A tryptophan sits in a loop of this target, an ArsR family transcriptional regulator from a Candidatus Aminicenantes bacterium, and the starting design gathers side chains around it. That design is a helical minibinder of 94 residues. All structures and binding outcomes here come from computation, and none has been measured.

Target: MSFDDSIKELEKTYETGLYRADRIRKTLSENPRLRKTFAQLLILSCARFGEIHQKVFVSRKTCYSHLYQLMELGLAKQIAVMDLWNKKNLDKEQIIVLRKFKDWTSKMADKQVNYFAAQTHYFLLTELGKNPEIVDWVVKLEKEYKNS

Starting binder: MSLVEELLDELIESVKNGSSALFIAVFLYGNHKGIARYIRKEATPEEREEIRKRLEKLKKLVKKAAKEQGVEDDKDIKDFLKAIKKLLKVLGEN

This is the structural model for those sequences.
């Protein structure tokens, strides 16, 4: 399934899908620092803000701006751990977040009770953001940049 | 009331109200070493008994909820039960 077809299918309207595809291509091609944040989230798969920010060497404000742009484009999403507290059934992404949270809290250095750990958030790529065609396109764009 | 008793009460109330057994299990598991440290270093005999009662109650409720939610064989529930067993053993060290 092509990138354009994937967007069309997700939005269920042809014109809206084409507009978003064009926005994604334009935004990512024009902004190398945003592509770096996208690439780090792809590598990390599911991560807290601090984990992403450590890897991208931009200000905290810029890193948040990048993540919000990726979310606006439909490439990323945010899951609050607190939202899992009252849900009877968890979907696959929520289970991934839960297990990242389990790993993080079990490895806290001070080994103290951390009642407020549930206030953290995780960022993930959406199915669109993980689409192999967009990933390959970004890789190709990086290669073209190096050769120019 | 200690922070440990407050945490356990919140988890108990949450599972009673239909919260995810997996979430409750994971949250206890993530805190169980901190709870063990509190029991060994800070808890009074009276607090130890109150913590024991809450751990036994939470264990029963999470097992019931996990069965009802179809996740009783999940690794996170098994890890939770191991953490409860460890905490009860720590309580019995005195």
């Amino acid at each position: 399934m092509s990138f354009d077809d994937s967007i069309k299918e997700l939005e269920k309207t042809y014109e809206t899908g084409l507009y978003r595809a064009d926005r994604i291509r334009k935004t990512l091609s024009e902004n190398p620092r945003l592509r770096k944040t996208f690439a780090q989230l792809l590598i990390l798969s599911c991560a807290r803000f601090g984990e992403i920010h450590q890897k991208v060497f931009v200000s905290r404000k810029t890193c948040y701006s990048h993540l919000y742009q990726l979310m606006e484009l439909g490439l990323a999403k945010q899951i609050a751990v607190m939202d899992l507290w009252n849900k009877k059934n968890l979907d696959k992404e929520q289970i991934i977040v839960l297990r990242k949270f389990k790993d993080w809290t079990s490895k806290m250095a001070d080994k103290q009770v951390n009642y407020f750990a549930a206030q953290t958030h995780y960022f993930l790529l959406t199915e669109l953001g993980k689409n192999p065609e967009i990933v390959d396109w970004v890789v190709k764009l990086e290669k073209e940049y190096k050769n120019s | 009331m200690s922070l440990v008793e407050e945490l356990l009460d919140e988890l108990i109330e949450s599972v009673k109200n239909g919260s995810s057994a997996l979430f409750i299990a994971v949250f206890l598991y993530g805190n169980h070493k901190g709870i063990a440290r509190y029991i060994r270093k800070e808890a009074t005999p009276e607090e130890r008994e109150e913590i024991r009662k809450r751990l036994e109650k939470l264990k029963k409720l999470v097992k019931k909820a996990a069965k009802e939610q179809g996740v009783e064989d999940d690794k996170d529930i098994k890890d939770f039960l191991k953490a409860i067993k460890k905490l009860l053993k720590v309580l019995g060290e005195n």

The tryptophan is the target's W85. Nearby lie a hydrophobic patch including L84 and L98, the positive charges of R99 and K102, and a stretch running from D110 to Y115. Each candidate is built on the incumbent, the best design so far, and compared with it. Substitutions always belong to the binder.

We begin in helix 2 with F23->W/F27->L/Y29->L. F23 rests against the target's V81, L84, W85 and L98, F27 against W85, F101 and A118, and Y29 against K102 and S106. At first pass, the trio seems to hurt predicted binding badly. The candidate has no reliable docked position, so its contacts cannot be read. Reshaping three aromatic side chains together may be more than this face can absorb.

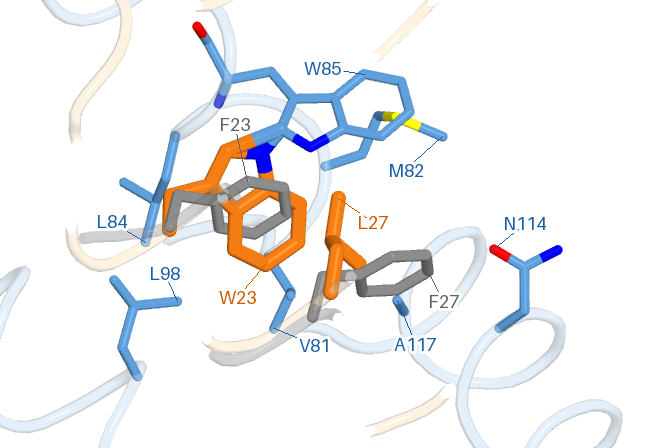
F23->W and F27->L near the target's L84, W85 and L98, with old side chains in gray, new ones in orange and target residues in blue. These views use one predicted model apiece and draw its polar contacts as dashes; the discussion ignores those that don't recur across predictions.

In L11->V/S19->M, the leucine of helix 1 touches the target's W85, and the loop serine hydrogen-bonds to N86 and the W85 backbone. Against the incumbent, this is predicted to be a poorer binder. V11 makes no lasting contact, while M19 lies against W85 and N86 without the hydrogen bonds. Either loss could be responsible.

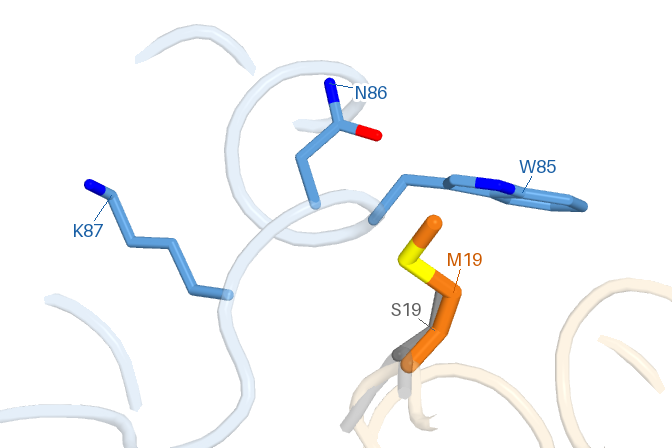
S19->M beside the target's W85, N86 and K87.

E10->R/F27->M changes two residues that lean on the target's W85, with F27 also meeting F101 and A118. Predicted binding is stronger, and this becomes the incumbent. M27 keeps the phenylalanine's partners. R10 holds on to W85 and reaches Y115, adding packing and a hydrogen bond. Arginine's length and flat, charged tip suit aromatic neighbors, which may explain the gain, although M27 could contribute.

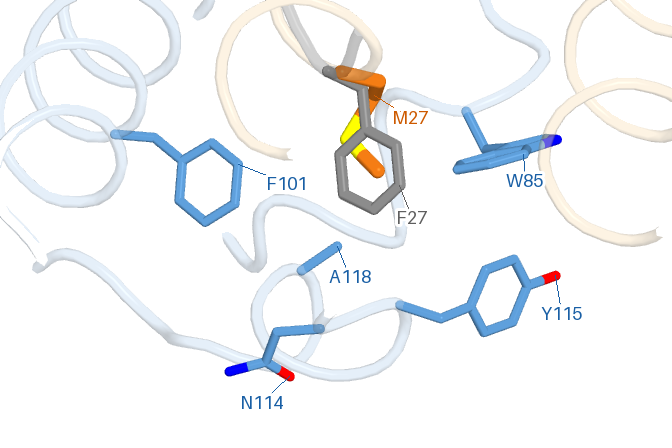
F27->M among the target's W85, F101 and A118.

G18->W/V26->L enlarges a loop glycine that grazes the target's K87 and K88, and a helix 2 valine seated on L98 and K102. Taken together, they appear to disfavor binding heavily in the model, which finds no convincing placement for the binder. The loop may need glycine's flexibility, or leucine may crowd the valine's space.

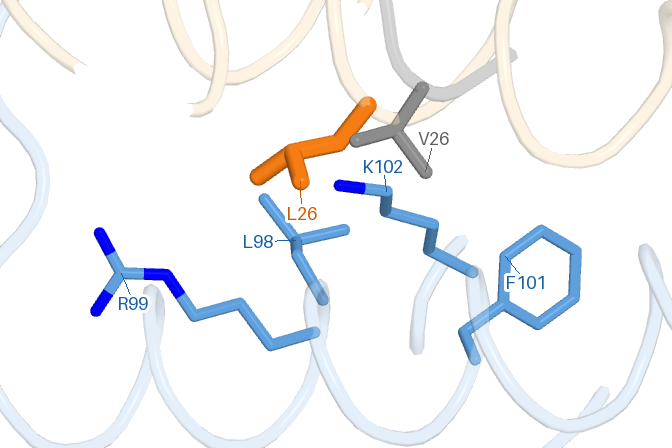
V26->L with the target's L98, R99, F101 and K102.

G18->D/N31->T pairs the same glycine with a helix 2 asparagine that touches the target's V113 and hydrogen-bonds to the N114 backbone. Modelled binding deteriorates. D18 only brushes K88, forming no salt bridge. T31 gives up the V113 contact and the hydrogen bond, and the binder's M27 loses A118. Threonine is plausibly too short here.

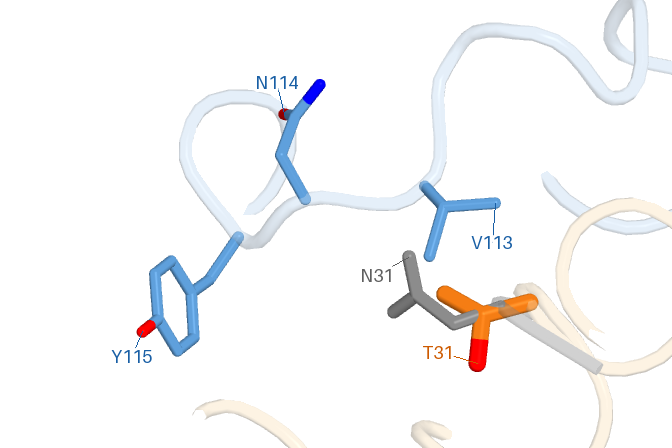
N31->T near the target's V113, N114 and Y115.

F23->I/G34->L alters helix 2, where F23 sits on the target's L84, W85 and L98, and G34 skims K111, Q112 and V113. With these changes, predicted affinity drops sharply, and no dependable complex emerges. Branched isoleucine may be a poor stand-in for a flat ring, or leucine may not fit where glycine passes close to the target.

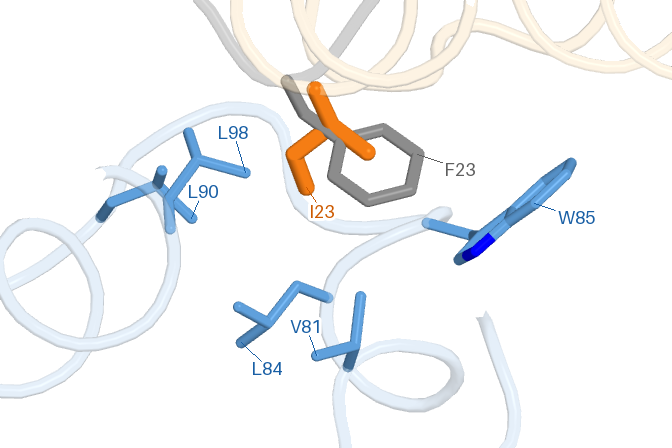
F23->I with the target's L84, W85 and L98.

N31->R/K33->P replaces the asparagine at the target's V113 and N114, and a lysine lying along K111. A first look suggests serious harm to predicted binding. R31 retains the hydrogen bond to the N114 backbone but leaves V113, and P33 hardly reaches D110. Proline cannot donate a backbone hydrogen bond, so it may also distort helix 2.

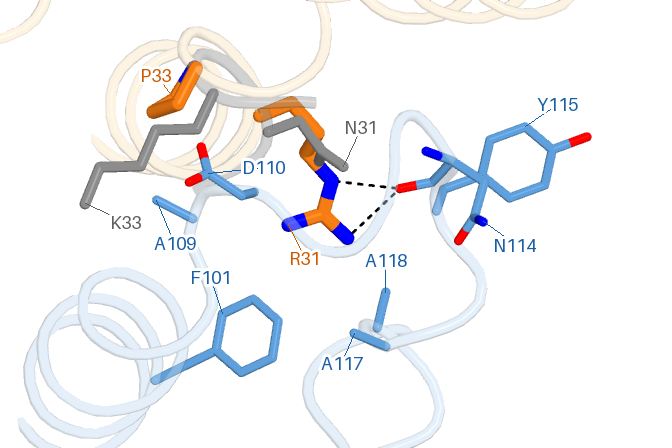
N31->R and K33->P near the target's D110, N114 and Y115.

In L7->F/G30->V, the helix 1 leucine contacts the target's V113 and Y115, while the helix 2 glycine only just meets T105. The pair is predicted to make a better binder than the incumbent and is carried forward. V30 settles onto K102 and T105. F7 keeps only Y115, which the binder's V4 now touches too, while M27 loses A118 and Y29 loses S106. Valine probably fills a gap left by glycine, though F7 may share the credit.

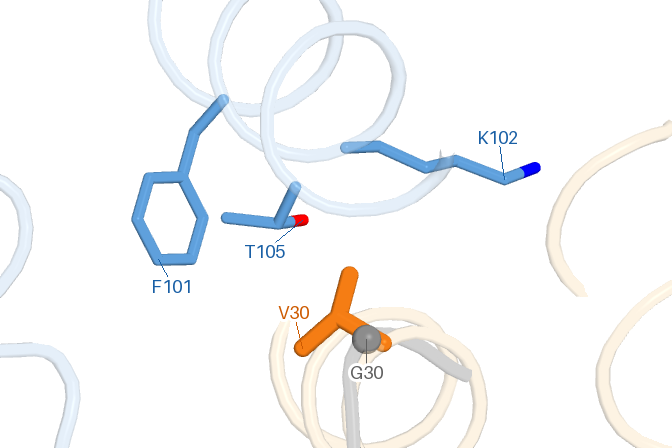
G30->V facing the target's F101, K102 and T105.

K75->E/G92->D concerns helix 4, where K75 sits near the like charge of the target's K102 and G92 has no regular partner. Computed binding is about the same, so the incumbent stays. E75 scarcely touches K102, and D92 makes no contact. Reversing the charge creates no salt bridge, suggesting that this position is too peripheral to matter much.

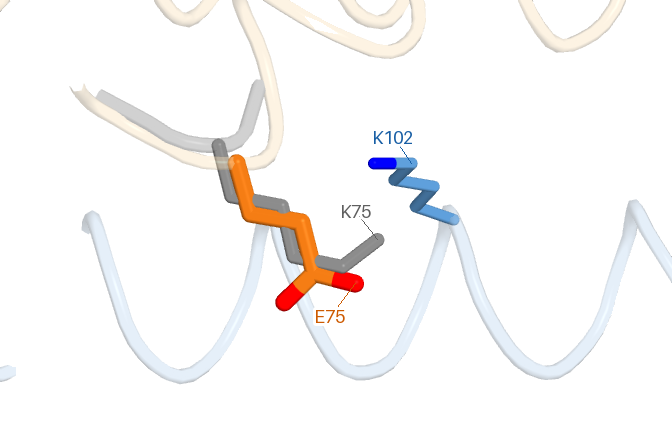
K75->E near the target's K102.

S14->V/S20->E/F23->Y works around the tryptophan loop. S14 hydrogen-bonds to the target's W85, S20 touches L90 and pairs backbone to backbone with K87, and F23 occupies its hydrophobic patch. As a set, these appear to disfavor predicted binding strongly. V14 trades its hydrogen bond for packing, while E20 and Y23 keep their predecessors' partners. The binder's V4 leaves Y115, and L3 gains a backbone hydrogen bond to it. The lost S14 bond, or a tyrosine hydroxyl in greasy surroundings, may be the cost.

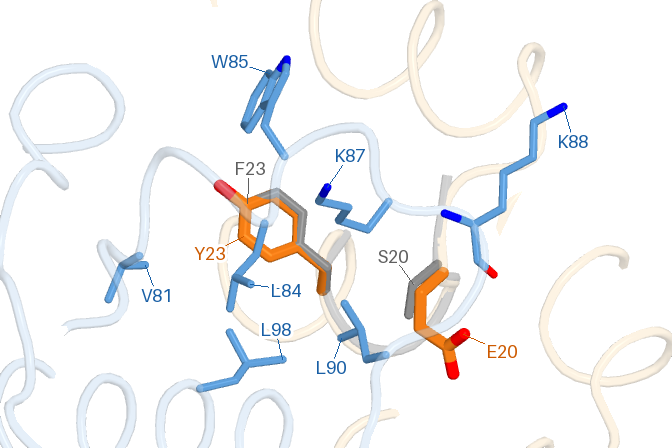
F23->Y and S20->E with the target's L84, W85, K87, L90 and L98.

E5->L/E6->Q/N31->F changes two helix 1 glutamates with no steady partners, plus the asparagine now resting on the target's V113 and Y115. Modelled binding improves, giving a new incumbent. F31 lies against V113 and N114, while L5 and Q6 stay out of contact. The binder's V4 and F7 let go of Y115, and V30 of K102. A broad nonpolar ring on V113 is the likeliest benefit, but removing two negative charges could also matter.

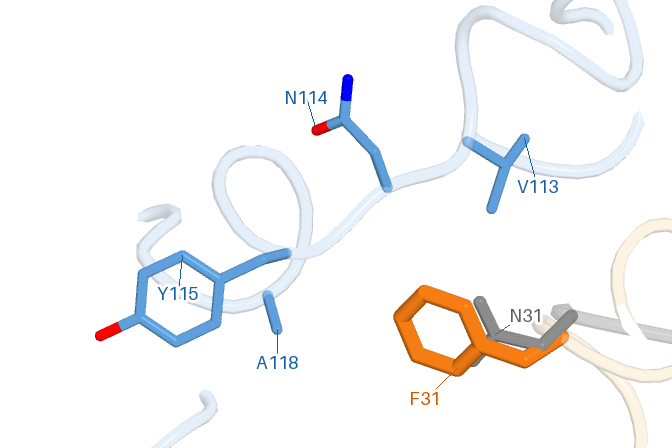
N31->F with the target's V113, N114, Y115 and A118.

In S19->Q/E56->K, the serine now touches the target's N86 and hydrogen-bonds to its backbone, while E56 in helix 3 has no partner. Expected affinity stays roughly put, and neither substitution is kept. Q19 still touches N86 and bonds to the K87 backbone instead, and K56 remains out of contact. One backbone hydrogen bond seems able to replace another.

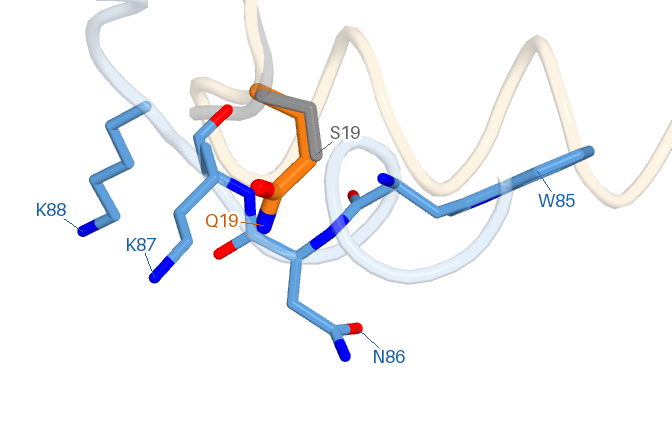
S19->Q beside the target's W85, N86, K87 and K88.

R10->E/S19->A/F31->Q changes the binder's contacts with the target's W85, N86 and V113/N114, respectively. On a quick pass, it seems to hurt predicted binding. E10 hardly meets W85, A19 has no hydrogen bond and only brushes the loop, and Q31 keeps V113 alone. All three contacts thin out, so the blame cannot be placed on one.

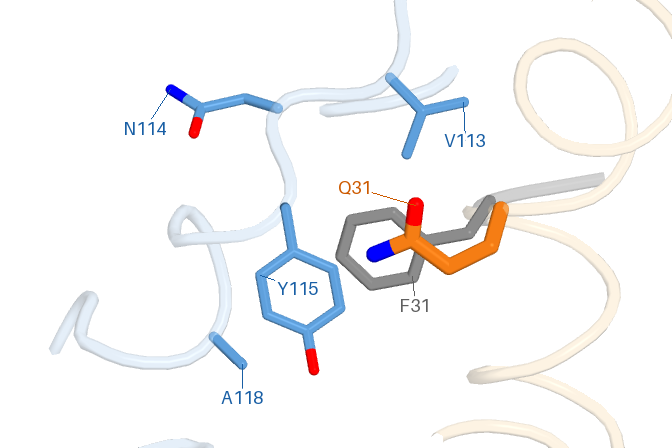
F31->Q near the target's V113, N114 and Y115.

L22->M/K75->R involves a helix 2 leucine at the fringe of the target's I95, L98 and R99, and the lysine near K102. The predicted result is an essentially unchanged binder, and the incumbent stands. M22 skims the same residues, and R75 only grazes K102. Conservative changes at the rim apparently make little difference.

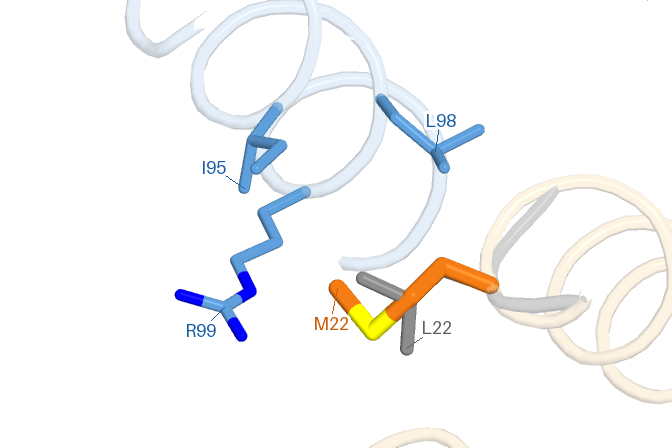
L22->M near the target's I95, L98 and R99.

G18->Y/D79->Y replaces the glycine by the target's K87 and K88, and a helix 4 aspartate that forms a salt bridge with K102. Predicted binding is much weaker. Neither tyrosine makes more than glancing contact, the salt bridge is gone, and the binder's K75 no longer sits near K102. Losing the charge pair is a plausible cause, as is losing the loop glycine.

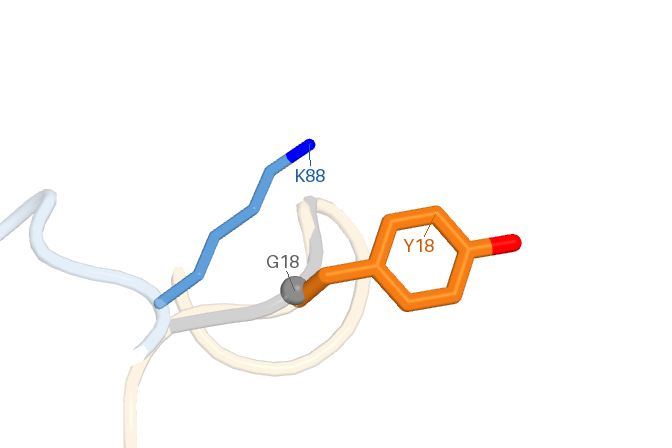
G18->Y near the target's K88.

S19->L/D76->Y takes out the serine bonded to the target's N86 backbone, and a helix 4 aspartate that bridges R99 and K102. Together they appear to disfavor binding greatly in the model. L19 touches N86 and K88 without a hydrogen bond. Y76 lies against L98, R99 and K102 and bonds to the R99 backbone, but its salt bridges vanish, as does the one from the binder's D74 to R99. S14 also loses its packing on W85. The new packing seems poor payment for the lost polar interactions.

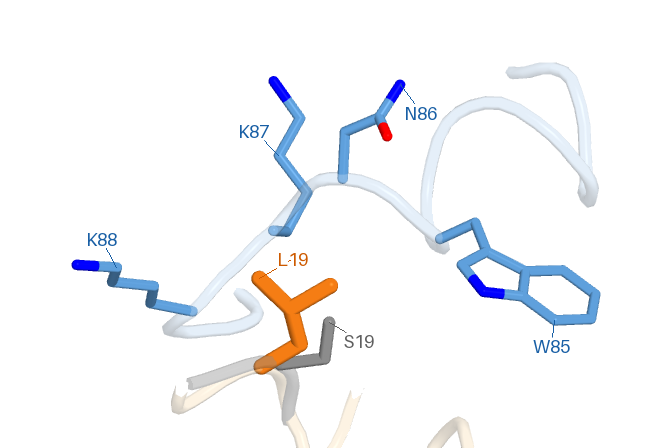
S19->L beside the target's W85, N86, K87 and K88.

In R10->F/S20->I/R37->T, R10 rests on the target's W85, S20 touches L90 and pairs with the K87 backbone, and R37 in helix 2 lies along K111. Computed binding deteriorates. F10 keeps W85, I20 contacts K88, N89 and L90 but loses the backbone hydrogen bond, and T37 falls out of contact. The losses at positions 20 and 37 offer the simplest explanation.

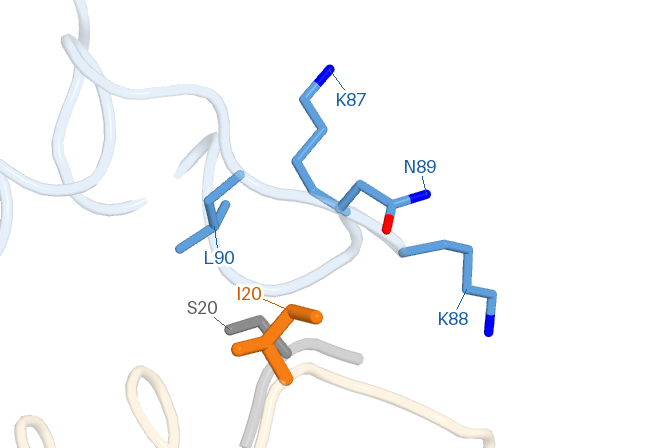
S20->I with the target's K87, K88, N89 and L90.

The best design overall carries E5->L/E6->Q/L7->F/E10->R/F27->M/G30->V/N31->F. It is predicted to bind far better than the start, with a confidently modelled interface.

Final binder: MSLVLQFLDRLIESVKNGSSALFIAVMLYVFHKGIARYIRKEATPEEREEIRKRLEKLKKLVKKAAKEQGVEDDKDIKDFLKAIKKLLKVLGEN

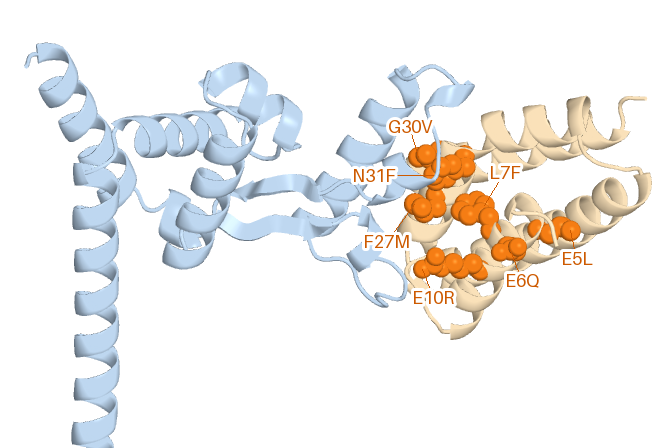
The final complex, with the target in pale blue, the binder in pale orange and side chains that differ from the start as orange spheres.

Since substitutions came in groups, the lessons for individual positions are inferences. The predictions favor a binder that surrounds the target's W85 with R10, L11, S14 and F23, the last also covering L84 and L98. Every candidate that replaced F23 or G18 fared worse. Along helix 2, they favor compact valines at 26 and 30, against L98/K102 and F101/T105, and a phenylalanine at 31 over V113 and N114.

The polar partners appear to matter too. The predictions favor serine or glutamine at 19 and serine at 20 for hydrogen bonds to the target's loop backbone, and aspartates at 74, 76 and 79 facing R99 and K102. Positions 22 and 75 look tolerant. What to avoid, on this evidence, is proline within helix 2, shortening the side chains at 11 and 37, and trading salt bridges or loop hydrogen bonds for hydrophobic bulk.